Target, a HutD family protein from Kineosporia (possibly one domain of it): MRLLDPATVTPVPWRNRAGLTRELWNEGPVRISLADLTADAPFSELPGIDRLFVLLSGSITLDGQALEPGGQMRFGGERPVTAVVHRPGRALNLMIHRGHGSGDITISEKAPAEADFVVVLGENRFAGIRLTPANR

Starting binder, a 119-residue nanobody: QVQLVESGGGLVQAGGSLRLSCGASGTISDAFFLGWYRQASGKQRELVASIMRFLPPYYADSVKGRFTISRDNAKNTVYLQMNSLKPEDTAVYYCKAIVYVSGIKYDYWGQGTQVTVSS

Residues were numbered sequentially along each chain, with no antibody numbering scheme. All structures and changes in binding here were computed, and none was checked by experiment.

The site lay mostly on the target's strands, including R2, L3, L4, W25, E27, H97, D116, F117 and L131, and on the loop residues G28, P29 and H100. The nanobody gathered F32 and F33 from CDR1, M52 from CDR2, and I98 and Y100 from CDR3 around the target's W25. Its K96 formed a salt bridge with the target's E27, which also hydrogen-bonded to framework residue Y37. The rest of CDR2 reached toward the target's D116, L131 and H100.

A script chose the swaps, making each on the incumbent, the best design up to that point.

## Y100D

The binder's Y100, in CDR3, rested against the target's R2 and W25. Modeling suggested that, upon the swap to aspartate, the binder lost much of its affinity. No reliable bound arrangement emerged. A negative charge might seem to suit an arginine, but it probably could not replace a broad ring lying against tryptophan.

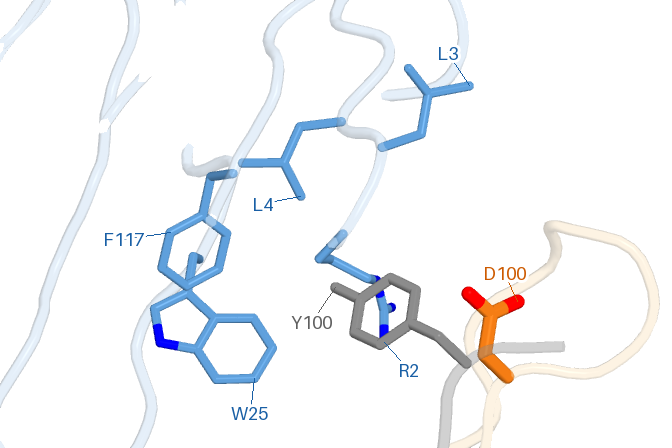
Y100D near the target's R2, L4, W25 and F117, with the old side chain in gray, the new one in orange and target residues in blue. Here and below, any dashes link polar atoms that lie close in one sampled model; the description keeps to bonds found in a majority of the models.

## P56N

In CDR2, P56 leaned on the target's H100. After P56N, the binder was predicted to bind more loosely. The asparagine kept that contact, made a backbone hydrogen bond with H100 and hydrogen-bonded to the backbone of the target's A134. These additions did not explain the loss, though proline's rigidity may have helped hold the loop in shape.

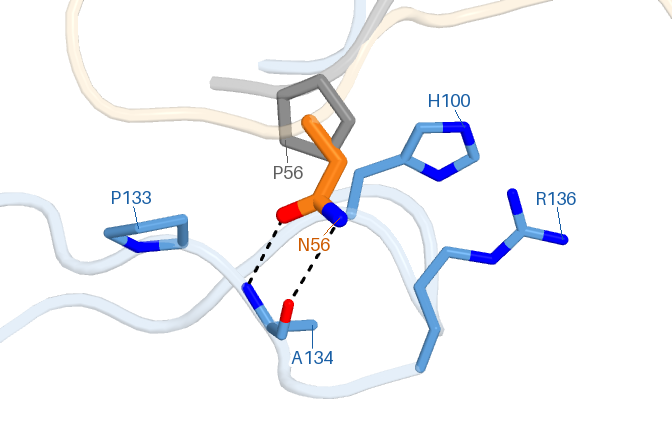
P56N beside the target's H100, P133 and A134.

## F54W

F54, also in CDR2, pressed its ring against the target's D116. The tryptophan variant was predicted to bind about as strongly as the incumbent. The new ring hydrogen-bonded to D116, a gain perhaps offset by keeping so much greasy bulk beside a charge.

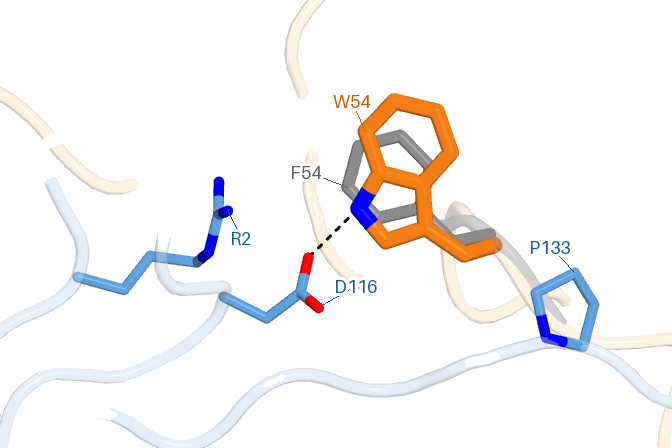
F54W with the target's R2, D116 and P133.

## Y58N

The binder's Y58, in CDR2, lay across the target's P29, H97 and H100. Modeling suggested that the binder retained its affinity with asparagine there. N58 still touched P29 and hydrogen-bonded to H97, while the binder's M52 reached P29 and its L47 left G28. Polar contact apparently could stand in for ring packing here.

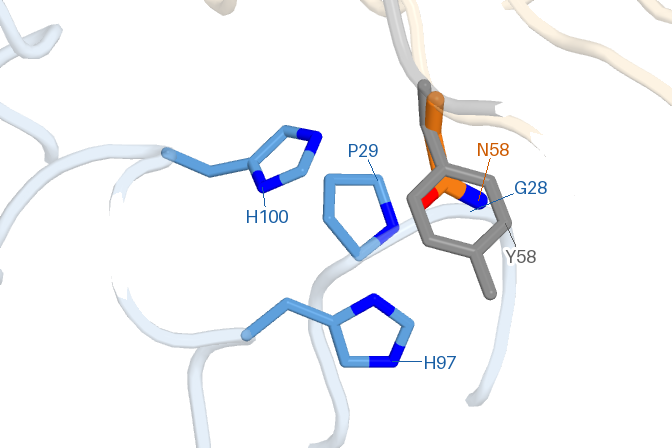
Y58N among the target's G28, P29, H97 and H100.

## I98E

I98, in CDR3, sat against the target's W25 and E27. After I98E, the binder was expected to bind far more loosely, and the complex could not be modeled with confidence. Glutamate presumably removed a nonpolar partner for W25 while placing a negative charge next to the acidic E27.

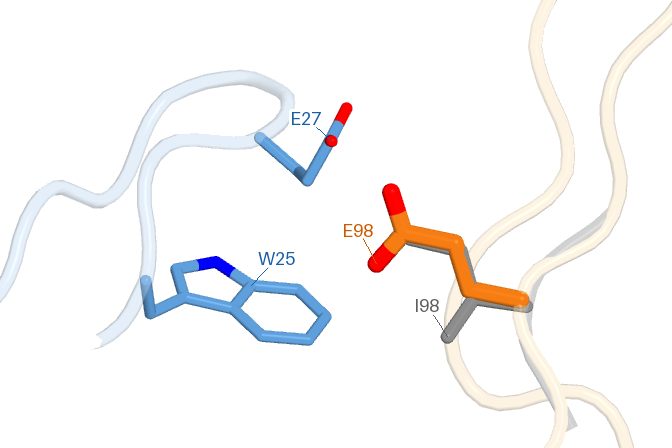
I98E by the target's W25 and E27, with the variant laid onto the earlier design's pose.

## F54N

This swap put asparagine in place of the binder's F54, the ring against the target's D116. The variant was predicted to bind more strongly and became the incumbent. N54 hydrogen-bonded to D116. Since tryptophan had done so too without a gain, the benefit may have come from offering that bond on a small, polar side chain.

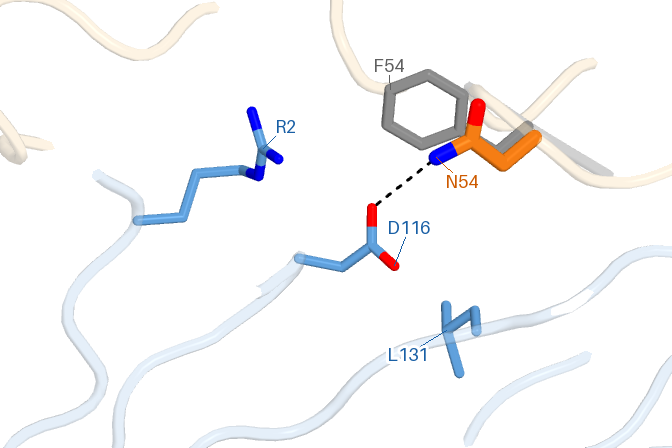
F54N with the target's R2, D116 and L131.

## Y100F

Y100F removed only the hydroxyl from the CDR3 ring that touched the target's R2 and W25. Modeling suggested that the binder gained affinity, so the swap was carried forward with F54N. The phenylalanine kept both neighbors and also reached the target's L4 and F117. Without its polar tip, the ring probably settled more comfortably among these hydrophobic residues.

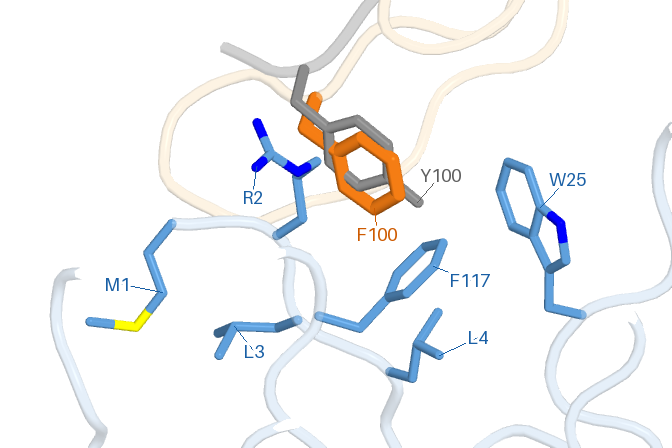
Y100F amid the target's R2, L4, W25 and F117.

## R53Y

The binder's R53, in CDR2, held its positive charge close to the target's R2. After R53Y, the binder was predicted to bind about as before, and arginine stayed. The tyrosine lay against the target's D116, and the binder's N54 lost its hydrogen bond there and touched P133 instead. Relief from repulsion may have been canceled by that rearrangement.

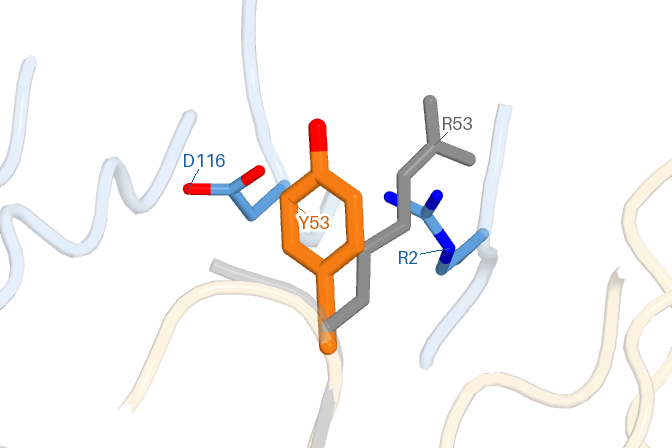
R53Y near the target's R2 and D116.

## F100V

The binder's F100 now contacted the target's R2, L4, W25 and F117. With valine in its place, the variant was expected to bind far less strongly than the incumbent, and no dependable placement on the target was found. Valine is hydrophobic, but it was probably too short to span this patch.

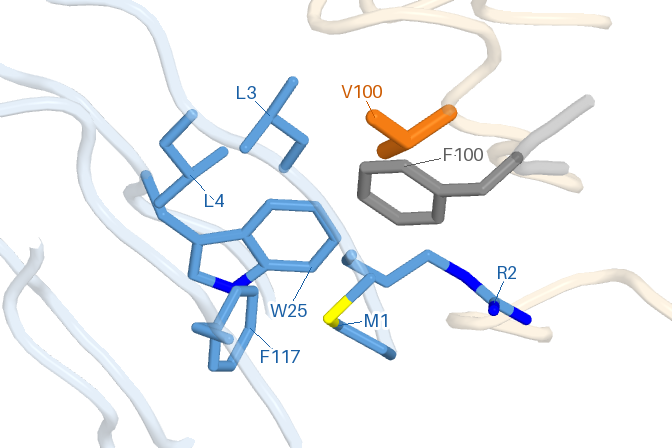
F100V with the target's R2, L4, W25 and F117.

## L55N

L55, in CDR2, nestled against the target's L131. Modeling suggested that, upon L55N, the binder lost affinity. The asparagine touched the target's P133 instead. The binder's Y58 gained a hydrogen bond to H97, but its M52, N54 and P56 lost their links to the target's F117, D116 and H100, respectively. The leucine pairing seemed to have anchored the surrounding loop.

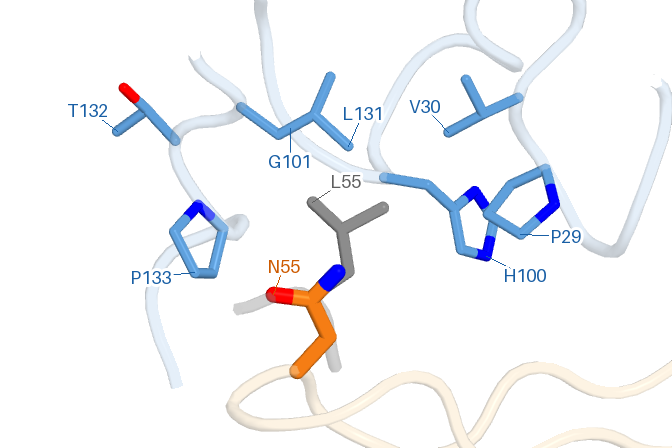
L55N near the target's H100, L131 and P133.

## G103S

G103, in CDR3, made a backbone-to-backbone hydrogen bond with the target's L3. After G103S, the binder was expected to bind much as before, so glycine stayed. Serine preserved that bond and added one to the backbone of the target's M1, while the binder's F100 slipped off F117. There appeared to be room for a small side chain, with no net benefit.

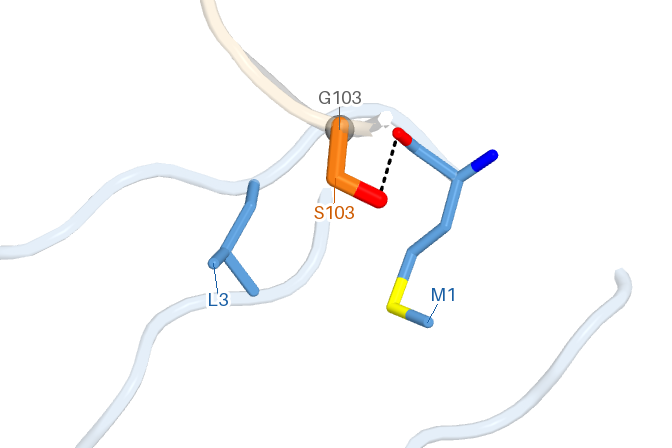
G103S beside the target's M1 and L3.

## G103I

Next, isoleucine replaced the same glycine, whose backbone paired with the target's L3. This variant was predicted to bind less strongly than the incumbent. I103 rested on L3 without the backbone bond, and the binder's F100 and K105 parted from the target's F117 and W25, respectively. A bulky, branched residue probably distorted the loop in a way serine had not.

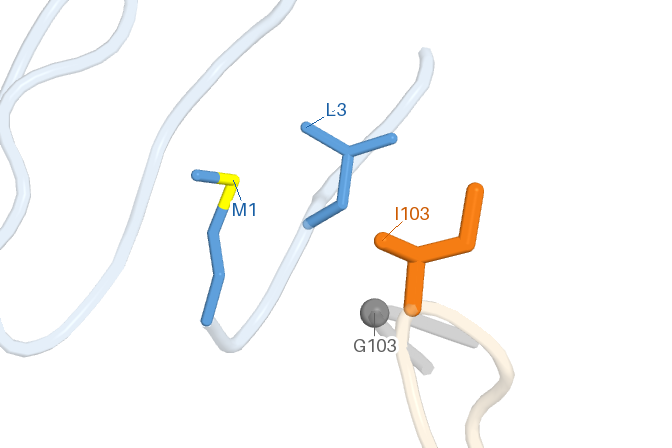
G103I beside the target's M1 and L3.

## S50R

The binder's S50, in CDR2, only grazed the target's G28 and P29. Modeling suggested that, upon S50R, the binder suffered a large loss of affinity. The prediction settled on no convincing complex. A long, charged side chain probably had nowhere to go so close to the target's loop.

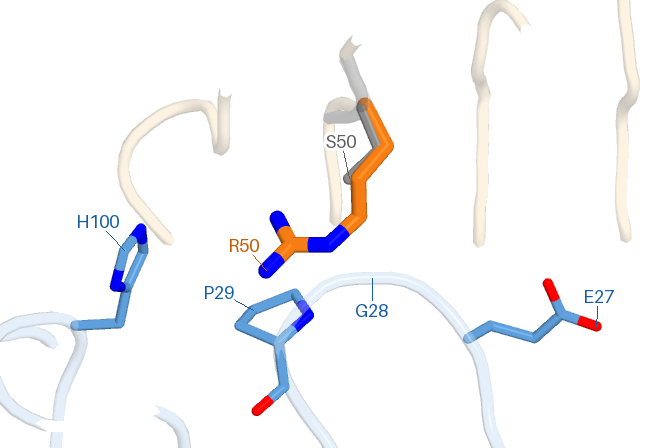
S50R near the target's E27, G28 and P29, with the variant laid onto the earlier design's pose.

## S50Y

Tyrosine was then tried for the serine that brushed the target's G28 and P29. After this swap, the binder was predicted to bind much more loosely. The ring did lie on both residues, but the binder's L47 and Y58 lost G28, and its P56 lost the target's H100. The added bulk seemed to push its neighbors away.

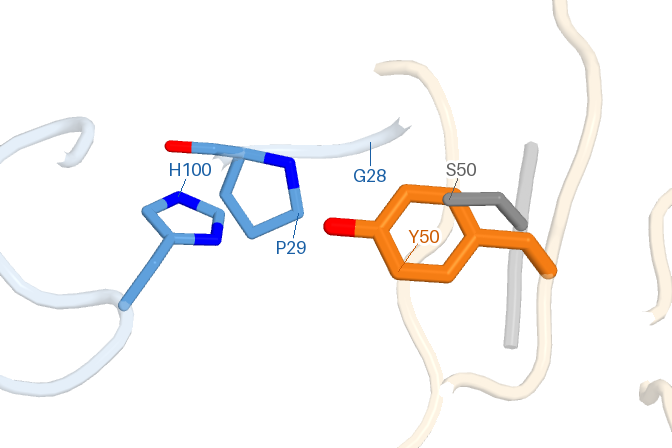
S50Y with the target's G28, P29 and H100.

## F100R

Arginine replaced the binder's F100, the ring among the target's R2, L4, W25 and F117. The variant was predicted to bind far less strongly than the incumbent. R100 left the patch and merely skimmed the target's M1. The binder's K105 also reached M1, and its D107 formed a salt bridge with R2. Those contacts apparently could not repay the lost ring, and a positive charge was probably unwelcome beside R2.

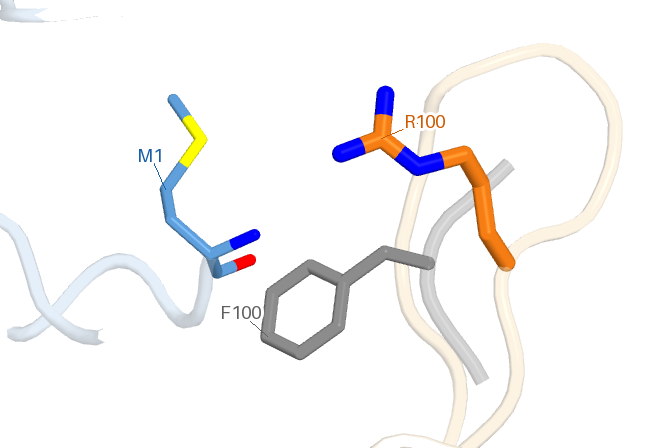
F100R and the target's M1, with the old binder laid onto the new pose.

## S50L

S50L placed a mid-sized hydrophobic residue where the binder's serine lightly met the target's G28 and P29. Modeling suggested that the binder lost affinity, though less than with arginine or tyrosine. Leucine touched P29, while the binder's L47 lost G28 and its M52 lost F117. Three different chemistries had now fared worse here, which pointed to a shortage of space.

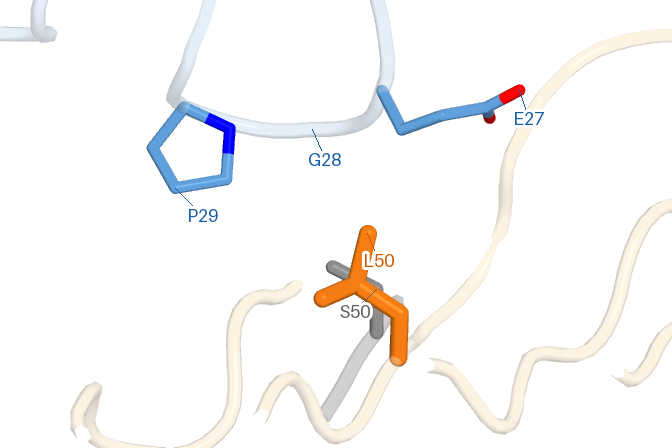
S50L near the target's E27, G28 and P29.

## F32M

F32, in CDR1, sat against the target's R2, W25 and F117. After F32M, the binder was predicted to bind tighter, and this variant became the incumbent. Methionine touched the same residues, so the contacts alone did not explain the gain. Its flexible chain may have fitted more easily beside the binder's F100, which shared those partners.

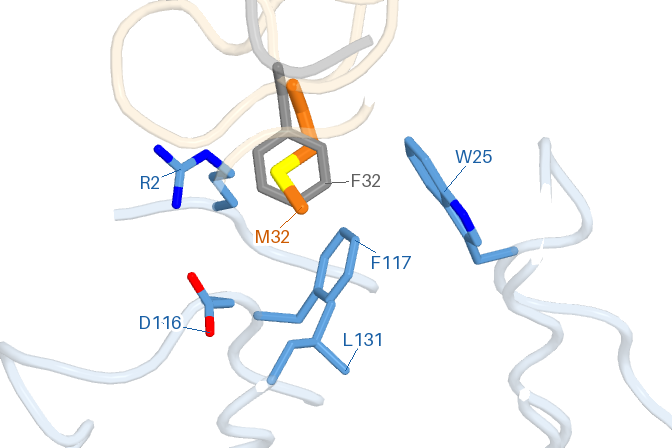
F32M among the target's R2, W25 and F117.

## F100L

Leucine replaced the binder's F100, which still touched the target's R2, L4, W25 and F117. The variant was expected to bind far less strongly than the incumbent. L100 kept R2, L4 and F117 but missed W25, and the binder's G103 shifted its backbone bond from the target's L3 to D5. Together with the other swaps here, this suggested that hydrophobicity was not enough and that a flat aromatic ring mattered.

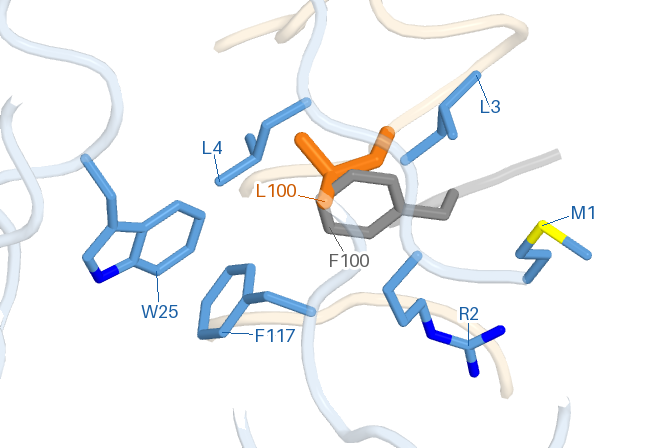
F100L amid the target's R2, L4, W25 and F117.

## The resulting design

The best design carried F32M/F54N/Y100F. It was predicted to bind far more strongly than the starting nanobody, with a confidently modeled interface.

Final sequence: QVQLVESGGGLVQAGGSLRLSCGASGTISDAMFLGWYRQASGKQRELVASIMRNLPPYYADSVKGRFTISRDNAKNTVYLQMNSLKPEDTAVYYCKAIVFVSGIKYDYWGQGTQVTVSS

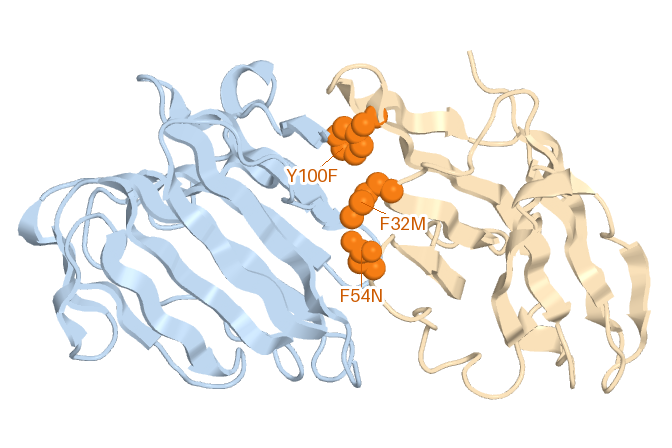
The whole final complex, with the target in pale blue, the binder in pale orange and side chains that differ from the start as orange spheres.

## What this target wanted

The predictions favored nonpolar cover for the target's W25 and its neighbors L4, F117 and R2. On the binder, that meant an aromatic ring at 100, with phenylalanine ahead of tyrosine, along with methionine at 32 and isoleucine at 98. The binder's F33 and M52 also touched W25, and its Y37 and K96 met the target's E27, but these were never varied.

In the binder's CDR2, the predictions favored a small hydrogen-bond donor at 54 facing the target's D116, leucine at 55 against L131, and proline at 56 by H100. Positions 53 and 58 each tolerated a quite different residue. Small side chains were preferred at 50, opposite the target's G28 and P29, and at 103, where glycine or serine preserved the backbone bond to L3.

The predictions argued against charged or aliphatic residues at binder position 100, an acid at 98, and bulk at 50 or 103. They also gave little reason to chase new contacts for their own sake, since these often came at the expense of existing ones nearby.